Interviewer: The target is a DUF1476 family protein from Acetobacteraceae.

Target sequence: MTQIQTALAADITLHSLEQATAESPRARRNLLIGLWAGRRLGLPEAELPRYALDVMWVDHAEPGDADVIHKLAADFDAAGCCVGDEALRSELTVAQRRAYAETVLHLL

Starting binder sequence: PSRRDRRRLIKLRRIFRRLIRELRRRFRGGEMSADDIRDFFEEYAKEFDFDDEDRRIFDIAVDLIIERFLNR

Predicted structure:
Amino acid sequence: MTQIQTALAADITLHSLEQATAESPRARRNLLIGLWAGRRLGLPEAELPRYALDVMWVDHAEPGDADVIHKLAADFDAAGCCVGDEALRSELTVAQRRAYAETVLHLL
Amino acid sequence: PSRRDRRRLIKLRRIFRRLIRELRRRFRGGEMSADDIRDFFEEYAKEFDFDDEDRRIFDIAVDLIIERFLNR
């Protein structure tokens, strides 16, 4: 892990992630979809910020949405959740639009 | 972020900065319902050249503004 990732992992809160993503619709989308997926997976609220950070991290590896969809699908499969590709892509579209709107309104 | 996405962000941010200022002026000290706020934004939406995605984002942003003002 890089020094930045290690520092974030040691002190990750929802507030810190909301601040870090406030001006990036794509980063904020990954935060929102990570929170949604973590809740759907049944993760405790205290673990949601870490899960969302993991989602944000996989997007860094490849451009586009493929890495995020792949991670979510794999995690849902491992948990035995029936969430298909169409549903994942639909939720990602919802998250993108909300993230964009939140970025538009930031500091207004 | 694409150039189209950045241009849309700048466009919508400029629009909402103006409209939020106008909303606060129009409803100064008065009671506002969610319907009042939505009607206000719909009145102005006709003046902007929105594509379908602009419109979807605009509508979500209006919902967020209503949440801020009225704790829905």

Designer: All structures and binding outcomes here are computed predictions, not measurements.

Interviewer: What does R8F/E53Q in the binder do to the strength of the complex?

Designer: It is predicted to weaken it greatly. In the starting binder, R8 on helix 1 rests against target Y100, and E53 on helix 3 forms a salt bridge with target R97. The mutant has no reliable bound arrangement, so its contacts cannot be read. Glutamine gives up the charge that pairs with arginine, a plausible cost, though R8F may also contribute. The starting design remains the incumbent.

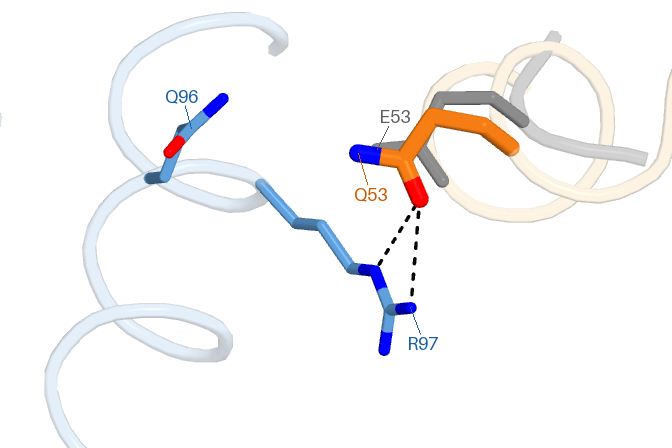
Binder mutation E53Q beside target Q96 and R97, with the old side chain gray, the new one orange and target residues blue. In every panel, a dashed line is a polar contact in that particular model; a bond that most other predictions lack is treated as absent in the text.

Interviewer: Is L12M/I20M likely to make the binder stickier?

Designer: No, likely unchanged. On helix 1, M12 lies against target V104 as leucine did, while M20 only grazes target L108, where isoleucine packed. Binder R13 and R24 gain hydrogen bonds to the target's backbone, but R13 loses its salt bridge to target E23. These shifts may cancel, and neither mutation is kept.

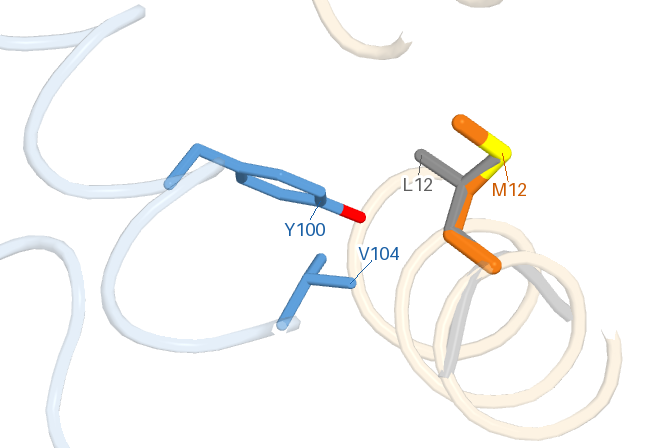
Binder mutation L12M with target Y100 and V104.

Interviewer: Does D5G/R56A bind better or worse than the incumbent?

Designer: Better, by prediction. Binder R56 placed a positive charge beside target R97. Alanine keeps the contact without that charge, which probably relieves repulsion. On helix 1, G5 retains the backbone hydrogen bond that D5 made to target Y100, though binder L9 loses its hold on that tyrosine. The two mutations cannot be credited separately, and both pass into the new incumbent.

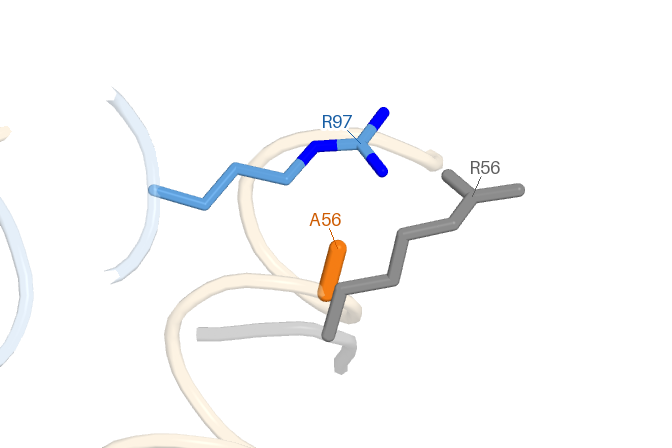
Binder mutation R56A with target R97.

Interviewer: Is P1E/I60V/A61I expected to keep, gain or lose binding?

Designer: It is likely to gain binding. P1, at the binder's N-terminus, had no steady contact. E1 hydrogen-bonds to target S24, Y100 and the backbone of R26, and lies against P25. On helix 3, the smaller V60 keeps target A101 but releases R97 and R98, while I61 extends alanine's contact with target L105 to A101 and V104. A new polar anchor and fuller hydrophobic packing could both help. This mutant becomes the incumbent.

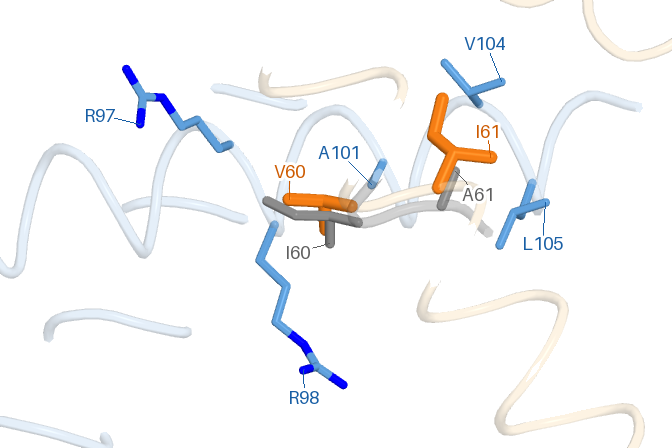
Binder mutations I60V and A61I with target R97, R98, A101, V104 and L105.

Interviewer: How would R8A/L9E/E53D change engagement with the target?

Designer: It greatly weakens predicted engagement. A8 loses the contact R8 had with target Y100. Binder L9 nestled among target P25, T103 and V104, whereas E9 meets only Y100, and a carboxylate is a poor substitute in a largely nonpolar spot. D53 still pairs with target R97, so the loss may lie mainly around helix 1, especially as binder E1 also releases target P25 and R26. The incumbent stays.

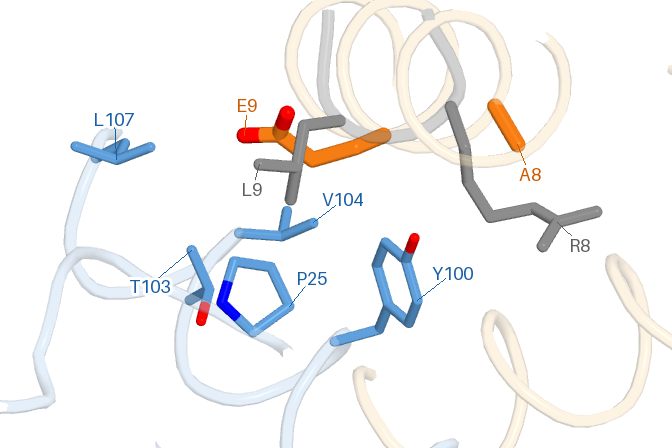
Binder mutations L9E and R8A with target P25, Y100, T103, V104 and L107.

Interviewer: Is R13V/R17K/V60I predicted to improve on the incumbent?

Designer: No, it is roughly equal. Both helix 1 arginines hydrogen-bonded to the backbone of target L107, and both bonds disappear. However, V13 packs against target V104 and L107, K17 still meets L108, and I60 regains R97 and R98. Added packing may offset the lost bonds. The mutations are not carried forward.

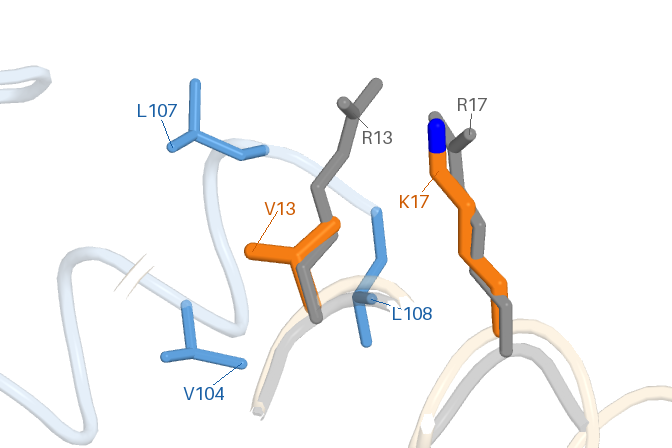
Binder mutations R13V and R17K with target V104, L107 and L108.

Interviewer: What does E1L/F16Y/A56R do to the strength of the complex?

Designer: It weakens it sharply in the prediction. Leucine's side chain cannot make the hydrogen bonds of E1, and L1 has no steady contact. R56 brings positive charge back beside target R97. On helix 1, Y16 reaches target V104, L105 and L108, where phenylalanine only brushed L108, but that apparently cannot compensate. The incumbent holds.

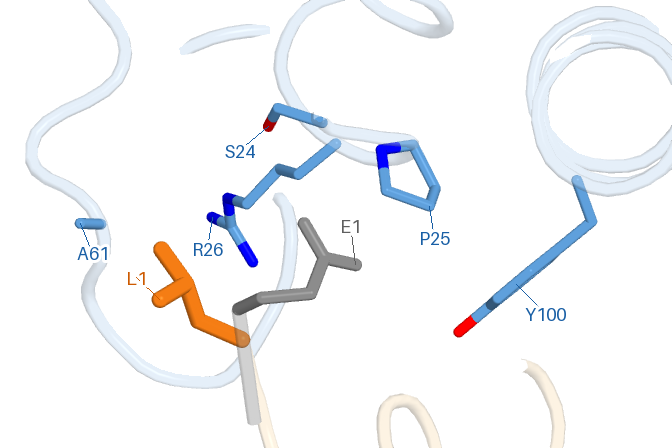
Binder mutation E1L with target S24, P25, R26 and Y100.

Interviewer: Is R24K/R68K likely to make the binder stickier?

Designer: No, likely about the same. Binder position 24 has no steady target contact with either side chain. On helix 3, R68 leaned on target L105, and K68 just brushes it. Both swaps preserve charge, and the fading contact seems to matter little. The incumbent is unchanged.

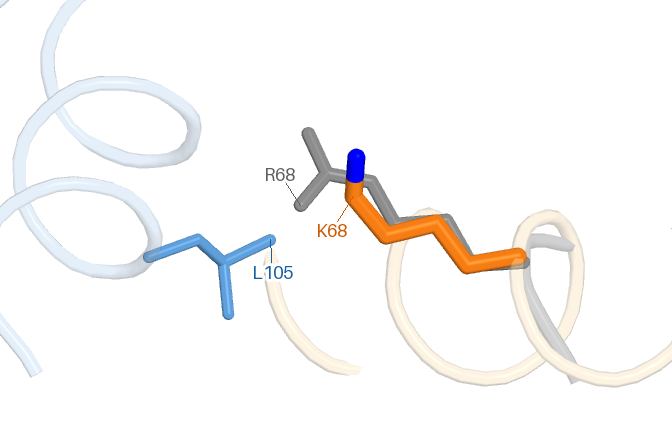
Binder mutation R68K with target L105.

Interviewer: Does E1Q/A56L/I61L bind better or worse than the incumbent?

Designer: Far worse, as modelled. Q1 keeps the hydrogen bond to target S24 but loses P25, R26 and Y100, suggesting that a neutral amide cannot stand in for the carboxylate. L56 still meets target R97, and L61 covers A101, V104 and L105 as isoleucine did, although binder I65 slips off L105. Position 1 shows the clearest damage, but the leucines may also fit less well. None is kept.

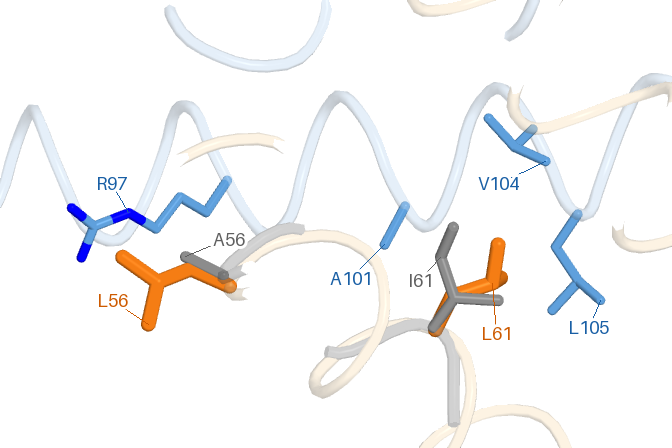
Binder mutations I61L and A56L with target R97, A101, V104 and L105.

Interviewer: Is G5Q/E53R/E67Q expected to keep, gain or lose binding?

Designer: It is likely to lose a great deal. R53 replaces the salt bridge partner of target R97 with a like charge and makes no steady contact. Binder G5 only grazed target Y100. Q5 packs against it and engages P25 and the backbone of R26, but binder E1 loses those two partners, so this looks like a trade. On helix 3, Q67 drops glutamate's faint contact with target R98. Charge reversal is the likeliest cause, and the incumbent stays.

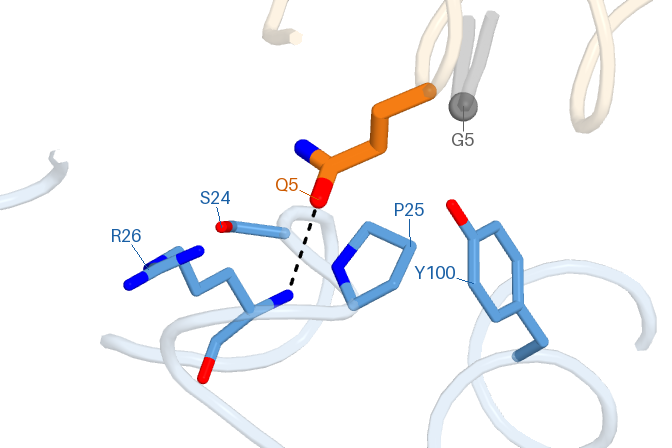
Binder mutation G5Q with target S24, P25, R26 and Y100.

Interviewer: How would R8Y/E53Q/I57P change engagement?

Designer: It severely weakens predicted engagement, and no dependable complex emerges. In the incumbent, R8 meets target Y100, E53 pairs with R97, and I57 lies against both. Proline lacks the backbone NH a helix needs and could distort helix 3, while Q53 again removes the negative charge. Their shares cannot be separated, and the mutant is set aside.

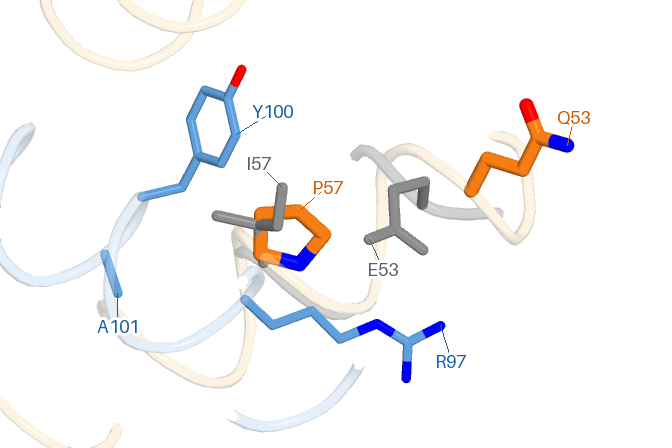
Binder mutations I57P and E53Q, laid onto the incumbent's pose, with target R97, Y100 and A101.

Interviewer: Is L12M/R13V/E53D predicted to be an improvement?

Designer: No, a step backward. M12 sits more firmly on target V104 than leucine did, and V13 exchanges arginine's hydrogen bond to target L107 for extra packing on V104. Both appeared in mutants that held level, which points toward D53. It is shorter than glutamate and here scarcely reaches target R97. Aspartate did form the salt bridge in an earlier mutant, so it seems a less dependable partner. The incumbent remains.

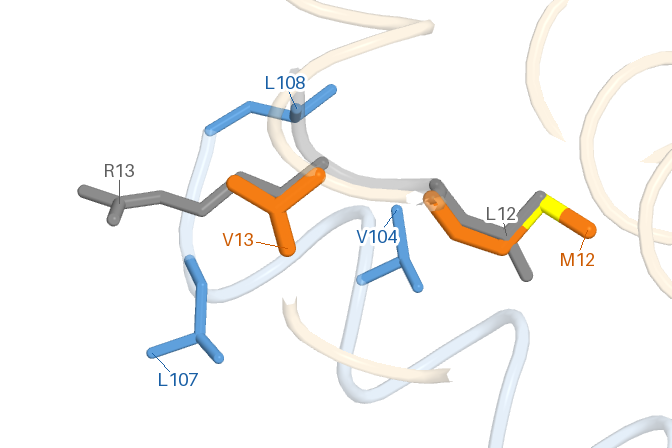
Binder mutations R13V and L12M with target V104, L107 and L108.

Interviewer: What does E1D/R17I/V60A do to the strength of the complex?

Designer: It is predicted to weaken it. D1 keeps the charge but none of the steady contacts of E1, so reach seems to matter too. I17 loses arginine's hydrogen bond to target L107 and hardly meets L108. A60 touches target R97 instead of A101. Binder G5 gains a backbone hydrogen bond to target Y100, and binder E67 a salt bridge to target R98, apparently too little to compensate. Nothing is carried forward.

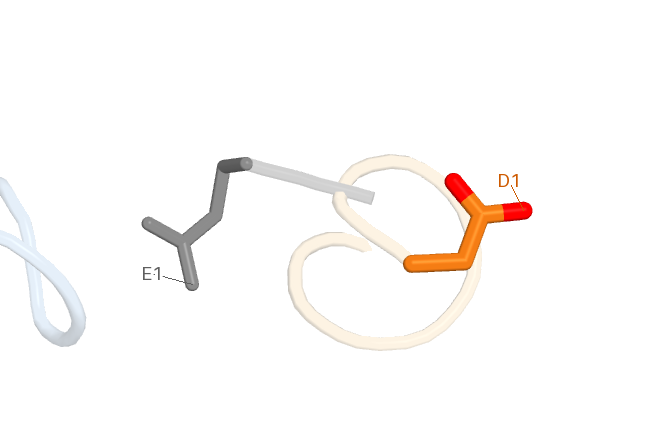
Binder mutation E1D, with the incumbent laid onto the new pose and no target residue close enough to draw.

Interviewer: Is V60Y/L64M likely to make the binder stickier?

Designer: No, likely less sticky. Binder V60 sat against target A101, whereas Y60 lies along R97 and R98, perhaps because the ring is too bulky for valine's place. Further along helix 3, M64 retains leucine's contacts with target A101, E102 and L105, though its greater flexibility could carry a cost. The contacts do not settle the cause. The incumbent stands.

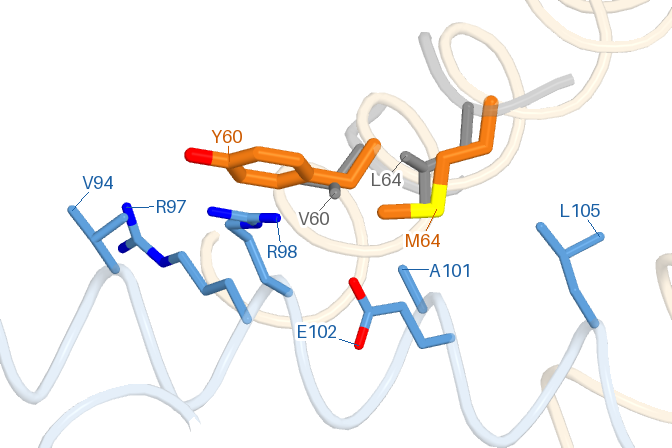
Binder mutations L64M and V60Y with target V94, R97, R98, A101, E102 and L105.

Interviewer: Does F16M/I65E bind better or worse than the incumbent?

Designer: Neither; predicted binding is about equal. M16 replaces phenylalanine's glancing contact with target L108 by packing on V104. On helix 3, E65 meets target L105 as isoleucine did, perhaps through the nonpolar stem of its side chain. Binder L64 loses target E102, while binder I57 gains target A101. The incumbent is retained.

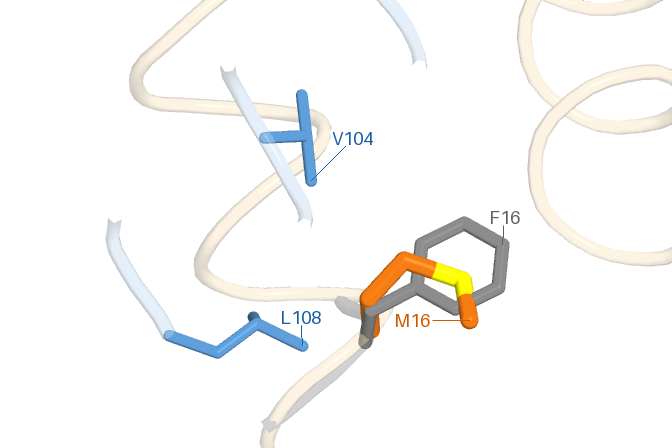
Binder mutation F16M with target V104 and L108.

Interviewer: Is R13K/E53P/L64F expected to keep, gain or lose binding?

Designer: It is likely to lose binding heavily. P53 has no steady contact, forfeits the salt bridge to target R97 and may disturb helix 3. K13 still rests on target L107 but lacks arginine's hydrogen bond. F64 keeps leucine's partners and adds target R98, though more contact need not mean a better fit. Position 53 is the leading suspect, and the incumbent stays.

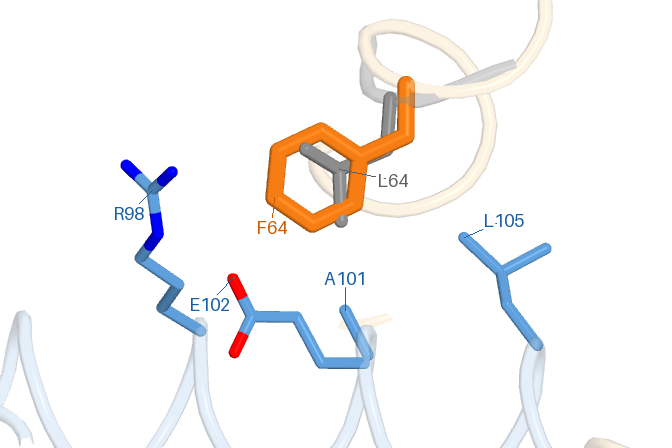
Binder mutation L64F with target R98, A101, E102 and L105.

Interviewer: Which design is best overall?

Designer: The one carrying P1E/D5G/R56A/I60V/A61I. It is predicted to bind better than the start, with a confidently modelled interface.

Its sequence is: ESRRGRRRLIKLRRIFRRLIRELRRRFRGGEMSADDIRDFFEEYAKEFDFDDEDRAIFDVIVDLIIERFLNR

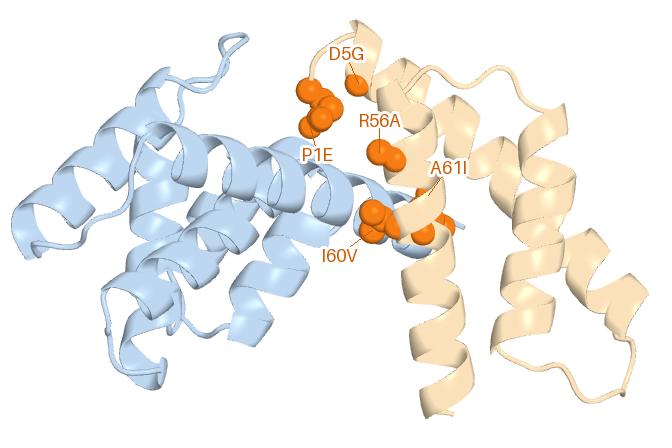
The final complex, with the target pale blue, the binder pale orange and side chains that differ from the start as orange spheres.

Interviewer: What does this target want from a binder?

Designer: The predictions favor hydrophobic packing flanked by polar anchors. Binder E1 hydrogen-bonds around target S24, R26 and Y100, and binder E53 pairs with target R97. Every mutant replacing either glutamate fares worse, although each also carries other mutations.

For the packing, they favor aliphatic side chains: binder L9, I57, V60, I61 and L64 together cover target P25, Y100, A101, V104 and L105. Binder R8 against target Y100 and a small, neutral residue at binder position 56 also look worth keeping. Binder positions 12, 13, 16, 17, 24, 65 and 68 appear more forgiving, each changing in a mutant that holds level.

The predictions argue against positive charge beside target R97, a carboxylate at binder position 9, a bulky ring at 60, proline in helix 3, and shortening or neutralizing either anchoring glutamate.